# Mutations in a minibinder against ATP synthase subunit delta

The target is ATP synthase subunit delta from Bacteroidota.

Target sequence: MSSHRAATRYAKSMIELARDEKILDEVYNDMMLFSAVIEQNRVFAVMLKNPIIKHDKKRKILHALFDKRMQKLSILAFDLVTKKNRENILNEIAAEFQVQYNTIKGLQVADITTTIDLDDDLRMKFNELVEEISGKKASLNEIIDESIVGGFILNVGDRRLDQSIKSQLNNIRRELTN

Starting binder: EIKLNFPVTEESLKELEELEEEIEAQLAESPSDSERDKRLIELYAAAVDASMAVKAEMKRRRQ

Folding the sequences together gives this model.
């Protein structure tokens, strides 16, 4: 069985259990937290894939990091996956959970790139803009990139709205060289 | 319960990464579940937490 098919199956089971216990949103936040740790800590990501480290040690590490930060259902799921020697695909399980969650919620994933952190007012306005563009409520990925100089870049599915100062300056330069 | 407090610097991230790698190597070589393994696991988790905290603060400061 491919790692993707296994991850899909684990994620589906977790979603069903989380929905039954009425904690779907909480478990979603746990999957986002796990994905963030993997993305931001390369050595931790490598540790989970290291076949020489015994599964029980990996399980204890996961408990030490997450036991007081996640739902018990999330911790139990990590335990079960690790006991089956599948902890190497935990990142794929977390990612697939997020995909299936967004499908169930009817959410449109959108990337919003700015030079500063969004406050609640700007966040609300970007949520409204994504909804206007897509017809779906937004799930925003907030990206800070100072290279755009200012303004914003919004990616909604295959559509890109570039209102960055960098692009406006480049447009002015092109018109001046004509 | 181990908490590590590091300065918010790139050097701290390098030191934490090296600590994580060293602990990972020692956990890979140990064949037994011992008090030493328990301390190593706690220290590993604290190093991961500290690394994440330093990175989060660096992101906040670069605004």
């Amino acid at each position: 069985m491919s790692s993707h098919r296994a991850a899909t199956r684990y994620a589906k089971s977790m979603i069903e259990l989380a929905r039954d216990e009425k904690i779907l949103d909480e478990v979603y936040n746990d999957m986002m937290l796990f994905s963030a740790v993997i993305e931001q800590n390369r050595v931790f990501a490598v540790m989970l894939k290291n076949p020489i480290i015994k599964h029980d040690k990996k399980r204890k590490i996961l408990h030490a990091l997450f036991d007081k930060r996640m739902q018990k259902l999330s911790i139990l799921a990590f335990d079960l996956v690790t006991k089956k020697n599948r902890e190497n695909i935990l990142n794929e399980i977390a990612a697939e959970f997020q995909v299936q969650y967004n499908t169930i919620k009817g959410l449109q994933v959108a990337d919003i790139t700015t030079t500063i952190d969004l406050d609640d007012d700007l966040r609300m306005k970007f949520n409204e803009l994504v909804e206007e563009i897509s017809g779906k409520k937004a799930s925003l990925n907030e990206i800070i990139d100072e290279s755009i100089v200012g303004g914003f870049i919004l990616n909604v599915g295959d559509r890109r709205l570039d209102q960055s100062i960098k692009s406006q300056l480049n447009n002015i330069r092109r018109e001046l060289t004509n | 319960e181990i908490k590590l407090n590091f300065p918010v610097t790139e050097e701290s991230l390098k030191e934490l990464e090296e600590l994580e790698e060293e602990i990972e190597a020692q956990l890979a070589e140990s064949p037994s579940d011992s008090e030493r393994d328990k301390r190593l696991i706690e220290l590993y988790a604290a190093a991961v937490d500290a690394s994440m905290a330093v990175k989060a603060e660096m992101k906040r400061r670069r605004q």

All structures and effects described here come from computational prediction, not measurement, and real binding may differ.

## E24->R + A28->M

In the first helix of the starting binder, the initial template, E24 lies against target M47 and I53 and hydrogen-bonds to N50, while A28 touches target I52. The variant ranks far lower, and no reliable complex is predicted. Both side chains grow and one reverses charge, so crowding or repulsion from nearby target lysines may be responsible.

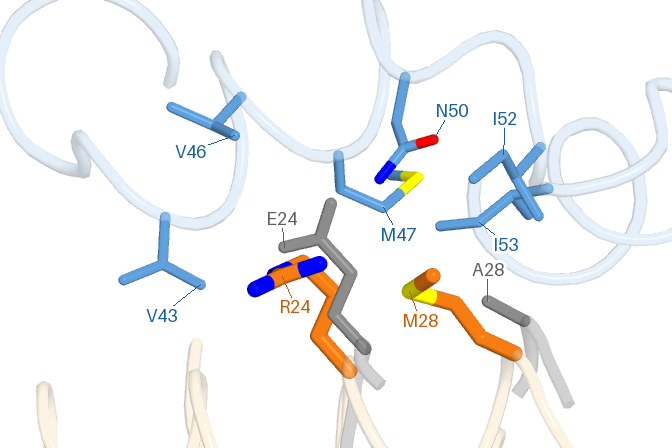
E24->R + A28->M near target M47, N50, I52 and I53, with old side chains in gray, new ones in orange and target residues in blue. These views use one predicted model apiece and draw its polar contacts as dashes; only those that persist from model to model count as bonds in the text.

## D33->L + D37->N

Binder D33, in the loop between the helices, pairs with target K60 but sits near the like-charged D56. D37, in the second helix, pairs with target K57. The predicted loss is large, with no dependable placement of the binder. Removing both negative charges probably costs more than relief from D56 returns.

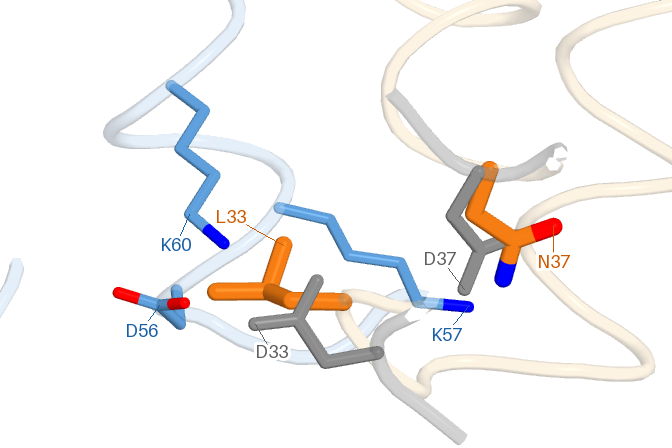
D33->L + D37->N overlaid on the template's pose, with target D56, K57 and K60.

## E17->V

Binder E17, in the first helix, forms a salt bridge with target R42 and contacts V43. The variant underperforms in silico. Valine only grazes V43, and although binder S51 gains a hydrogen bond to target N41, binder E21 loses its bridge to R42 and I41 leaves K57. Valine seems too short to compensate through hydrophobic contact.

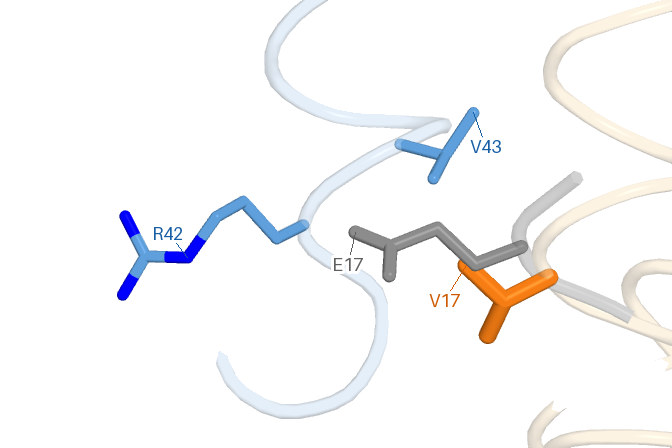
E17->V beside target R42 and V43.

## E24->D + A45->V

Binder E24 contacts target M47, N50 and I53, and A45, in the second helix, faces target A64 and L65. This pair ranks far below the template and yields no trustworthy pose. Valine may overfill a space suited to alanine, or aspartate may hold its charge too near hydrophobic residues.

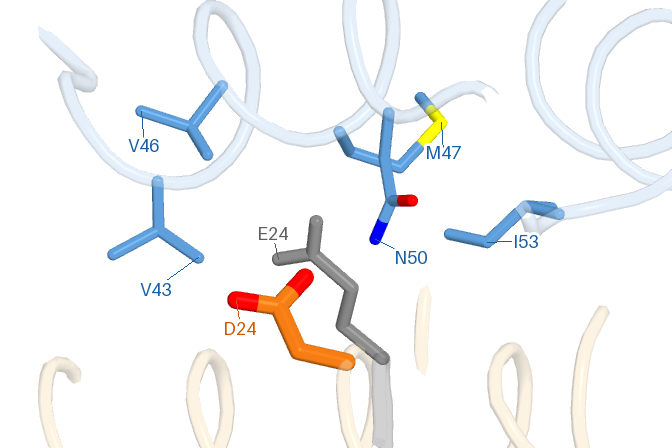
E24->D overlaid on the template's pose, with target V43, M47, N50 and I53.

## E17->W

The mutation puts a large aromatic ring where binder E17 meets target R42 and V43. A large predicted loss follows, and the binder's position becomes uncertain. Like valine, tryptophan cannot form the salt bridge, and its bulk may be an added burden.

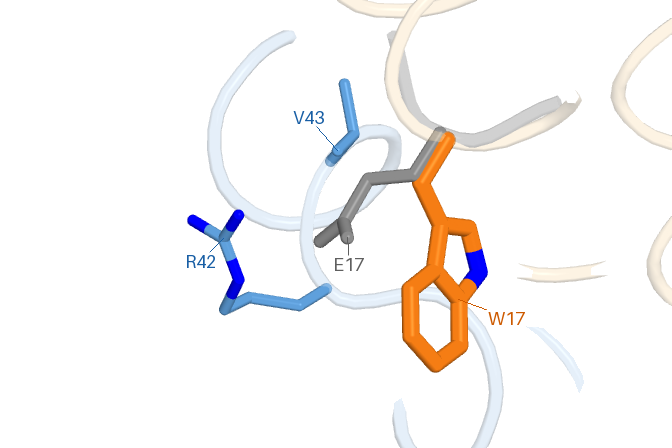
E17->W overlaid on the template's pose, with target R42 and V43.

## L27->V + I41->M

Binder L27, late in the first helix, touches target K57 and hydrogen-bonds to it through the backbone. I41, in the second helix, rests on target K57, K60 and I61. The variant underperforms badly in silico, without a credible docked structure. Shortening one side chain while lengthening the other may upset their joint packing.

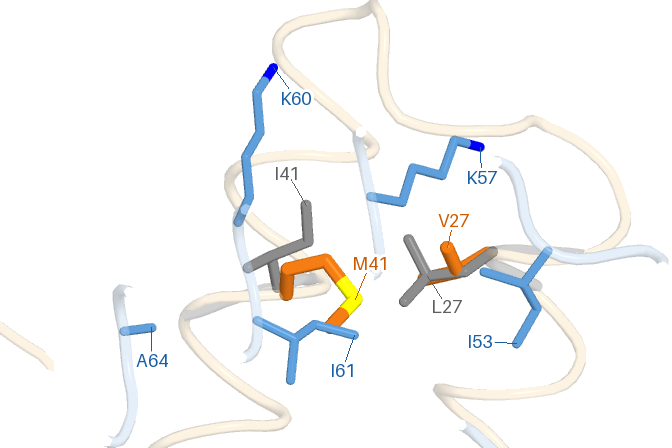
L27->V + I41->M overlaid on the template's pose, with target I53, K57, K60 and I61.

## E24->A

Alanine trims the binder side chain that reaches target M47, N50 and I53. The ranking is essentially unchanged, and the template stays. A24 makes only faint contact with M47 and I53, so the glutamate appears dispensable. The earlier losses involving this position more likely reflect what was introduced, here or at the partner site.

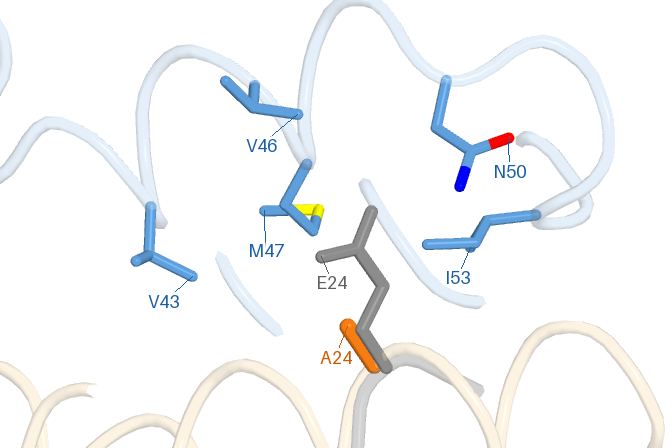
E24->A near target M47, N50 and I53.

## D33->S + K55->E

Binder D33 bridges to target K60, while K55, late in the second helix, lies along target Q40 and hydrogen-bonds to its backbone. The variant ranks far lower, with no well-defined complex. Serine lacks the charge for K60 and glutamate cannot donate lysine's hydrogen bond, so either mutation could be the cause.

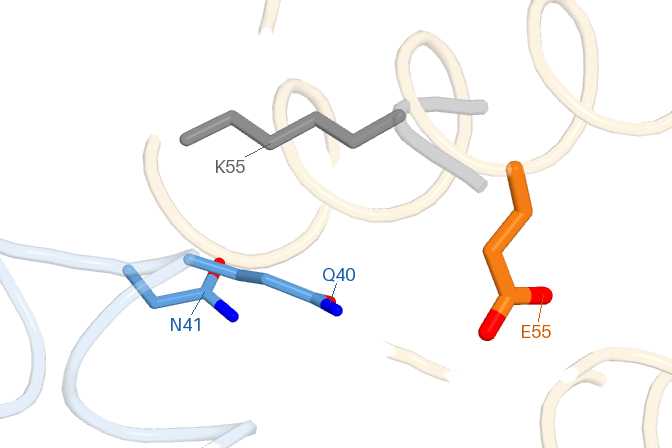
K55->E beside target Q40 and N41.

## E24->Y + K59->E

Binder E24 sits by target M47, N50 and I53, whereas K59, near the end of the second helix, has no persistent target contact. The result is a large predicted loss. Y24 keeps the glutamate's contacts and adds target V43 and V46, binder Y44 gains contact with target F44, and E59 stays unengaged. However, binder E17 leaves target R42 and V43, and L27 stops packing against K57. The ring may gain local contact at the expense of the wider fit, though the charge reversal could also matter.

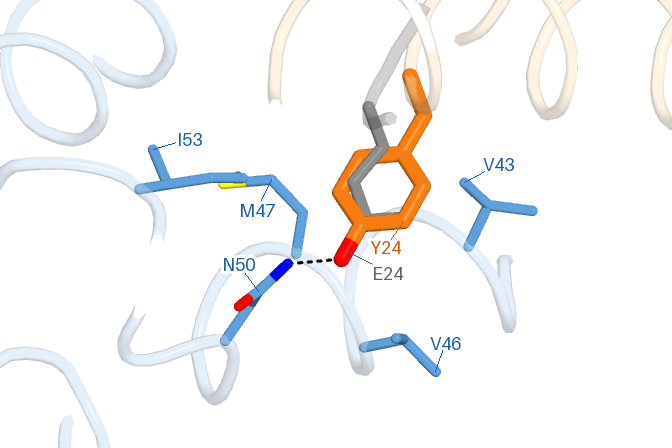
E24->Y among target V43, V46, M47, N50 and I53.

## S32->D + D37->E

Binder loop residue S32 only brushes target K54 and K57, and D37 forms a salt bridge with K57. The variant outperforms the template in silico and replaces it. D32 bridges to K54 and K57, while the longer E37 reaches both K57 and K60. Binder L27 gains target I61 but loses its backbone bond to K57, A28 leaves I52, and I41 leaves K57. Fuller charge pairing with the lysine cluster probably outweighs these losses, although neither mutation is tested alone.

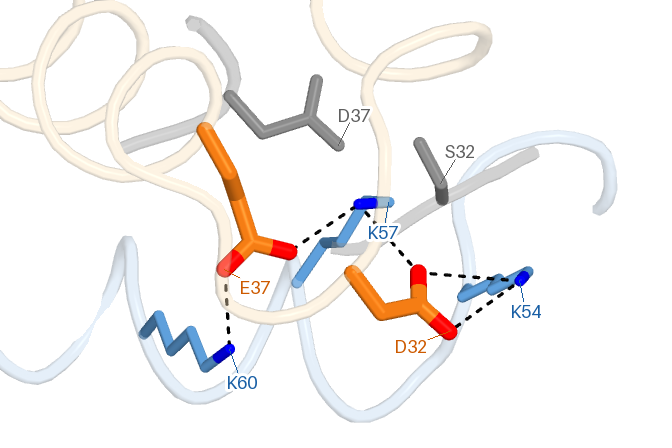
S32->D + D37->E with target K54, K57 and K60.

## E20->V + D33->W

In the first helix, binder E20 hydrogen-bonds to target N41 and touches V43, while D33 pairs with target K60. The predicted loss is large, and no convincing pose emerges. Every variant so far that removes D33 fares poorly, which suggests that its charge matters, but each also carries another mutation.

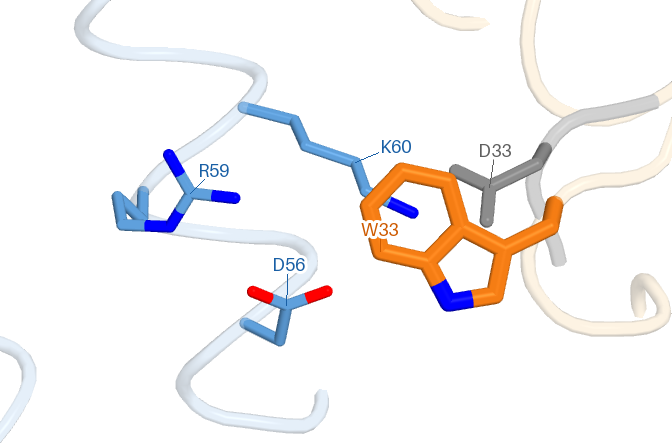
D33->W near target D56, R59 and K60.

## Y44->V

Binder Y44, midway along the second helix, spans target M47 and I61. Valine here ranks far lower. It retains only I61, the binder shifts, and binder E21 loses target R42 while E24 loses N50 and I53. The large ring probably fills a central hydrophobic space and so holds the first helix in position.

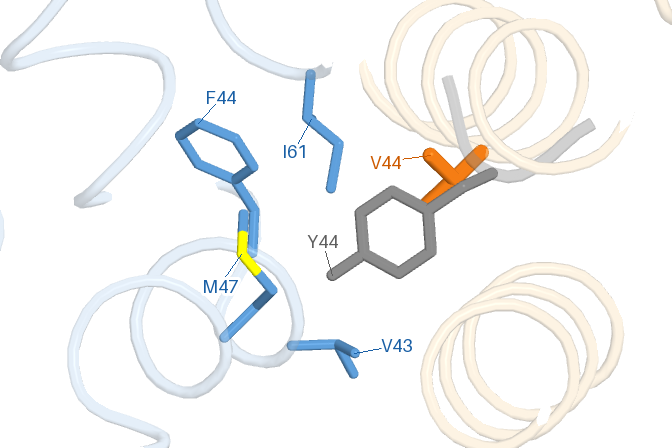
Y44->V with target V43, F44, M47 and I61.

## E20->Y + E24->Q

Binder E20 contacts target N41 and V43, and E24 contacts target M47, N50 and I53. The pair underperforms by a wide margin in silico. Y20 preserves the old contacts, and Q24 keeps its packing but not the bond to N50. Binder S51 gains a hydrogen bond to target N41, while E21 comes away from R42 and V43. These modest changes do not clearly explain so large a drop.

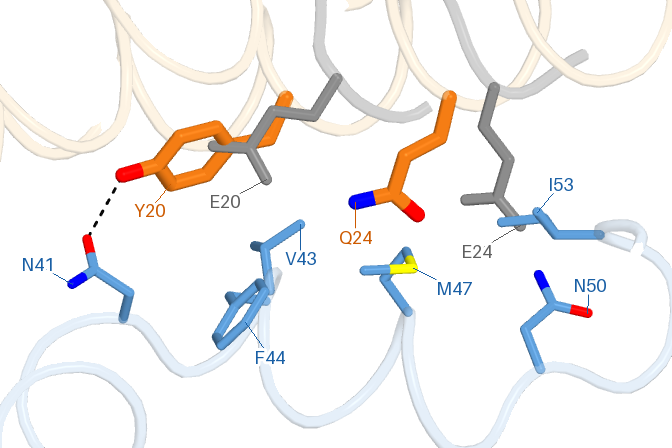
E20->Y + E24->Q near target N41, V43, M47, N50 and I53.

## E21->I + I41->V

Binder E21, in the first helix, pairs with target R42 and touches V43, while binder I41 lies on target K60 and I61. This variant brings a predicted gain and becomes the template. I21 keeps V43 without the salt bridge, and V41 keeps both K60 and I61. Isoleucine may suit the nonpolar V43 better, or valine may allow a closer fit, but the contacts do not distinguish these explanations.

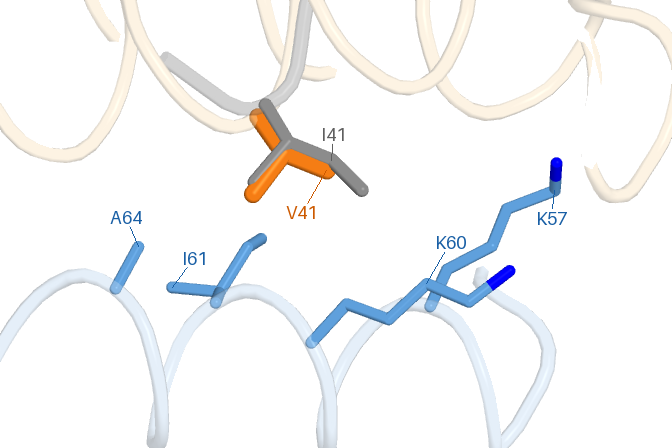
I41->V with target K57, K60, I61 and A64.

## E20->M

Binder E20 offers a hydrogen bond to target N41 and rests against V43. Methionine ranks higher and is carried forward. M20 packs against N41 and V43 and also reaches target F44. Binder V48 moves from target N41 to F44, and E24 loses its bond to N50. A long, flexible, nonpolar side chain probably covers this hydrophobic patch better than a charged one.

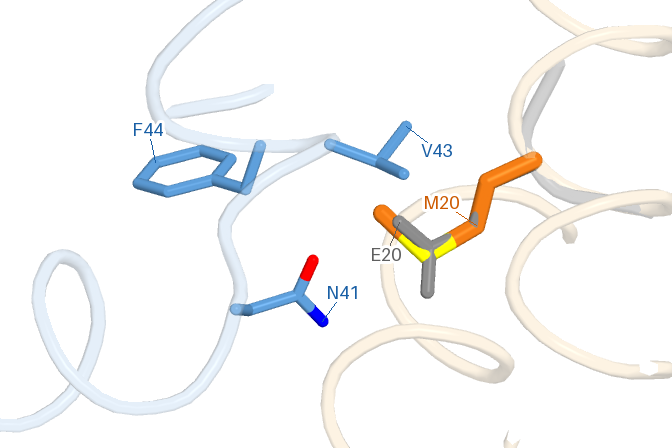
E20->M beside target N41, V43 and F44.

## I21->L

Binder I21 contacts target V43, and leucine moves the branch point of the side chain. There is no appreciable predicted change, so the template keeps isoleucine. L21 also contacts V43, suggesting that either hydrophobic shape serves here.

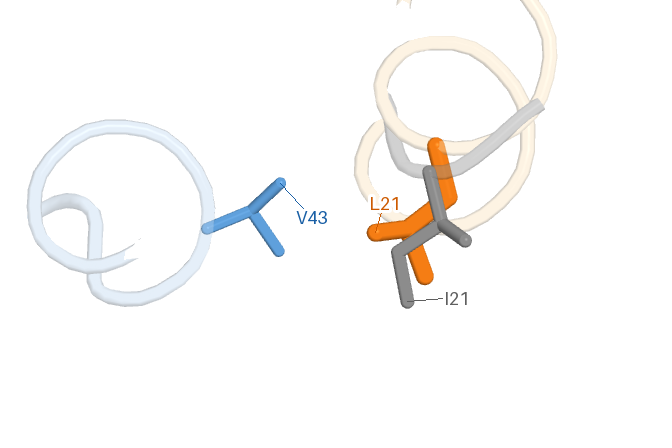
I21->L next to target V43.

## M20->Q + E37->Q

Binder M20 covers target N41, V43 and F44, and E37 bridges to target K57 and K60. The variant falls far below the template in rank. Q20 hydrogen-bonds to N41 and touches V43 but misses F44, while Q37 contacts both lysines without salt bridges. Binder L27 regains its backbone bond to K57, and V48 touches N41 again. Neutral polar groups appear to be poor substitutes for hydrophobic cover, charge pairing or both.

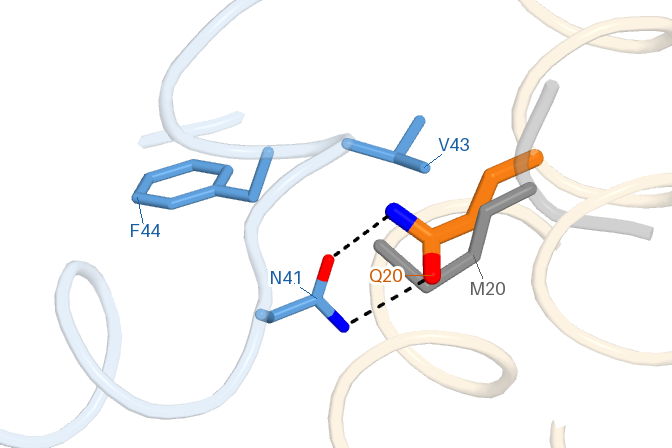
M20->Q near target N41, V43 and F44.

## M20->L + E37->D

These mutations preserve chemical character but shorten binder M20, which reaches target N41, V43 and F44, and E37, which reaches target K57 and K60. The variant strongly underperforms in silico. L20 touches only V43, and D37 pairs only with K57. Binder E24 and L27 recover hydrogen bonds to target N50 and K57, but L27 loses I61 and S30 loses a bond to K57. Side-chain length probably matters at one or both positions.

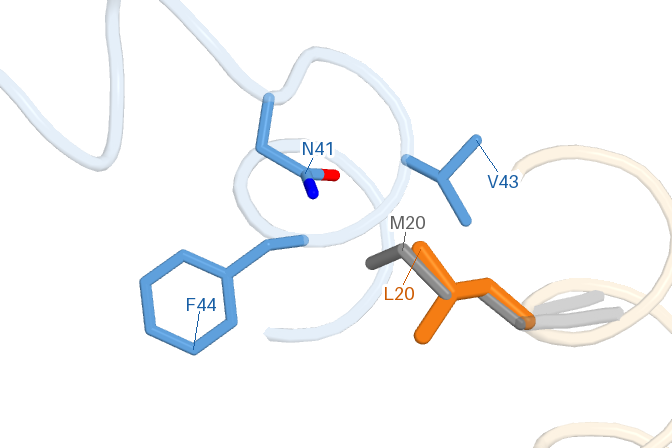
M20->L near target N41, V43 and F44.

## The final design and what the target favors

The best design carries E20->M + E21->I + S32->D + D37->E + I41->V. It ranks far above the starting binder and has a confidently predicted interface.

Final binder: EIKLNFPVTEESLKELEELMIEIEAQLAESPDDSEREKRLVELYAAAVDASMAVKAEMKRRRQ

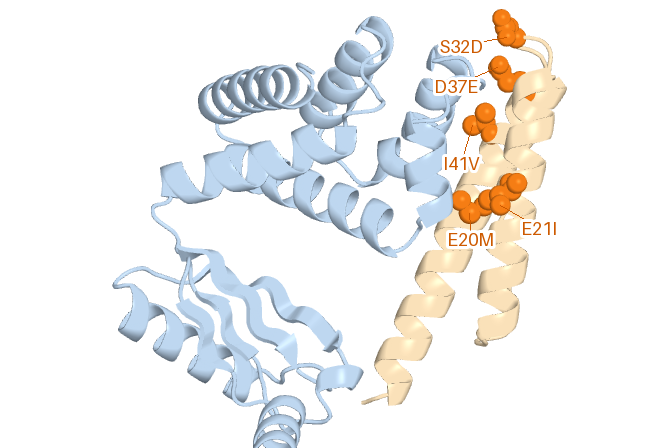
The final complex, with the target in pale blue, the binder in pale orange and side chains that differ from the start as orange spheres.

The predictions favor a hydrophobic center covering target V43, F44, M47, I61, A64 and L65. Binder position 44 appears to need a large ring such as tyrosine, and position 20 does best with the reach of methionine. Position 21 accepts isoleucine or leucine. Binder L27, V41, A45 and V48 complete this surface, while position 24 tolerates alanine.

Beside this center, the target's K54, K57 and K60 favor acidic partners: aspartate at binder positions 32 and 33 and the longer glutamate at 37. Further modelled contacts join binder D49 to target R69, K55 to Q40, K59 and Q63 to D117, and E1 to K68, though none is tested alone.

The predictions argue against shrinking binder Y44 or replacing E17 with valine or tryptophan. With less certainty, because the mutations come in pairs, they also disfavor neutralizing D33 or E37, shortening M20 or E37, reversing the charge of K55, and adding bulk at positions 24, 28 or 45.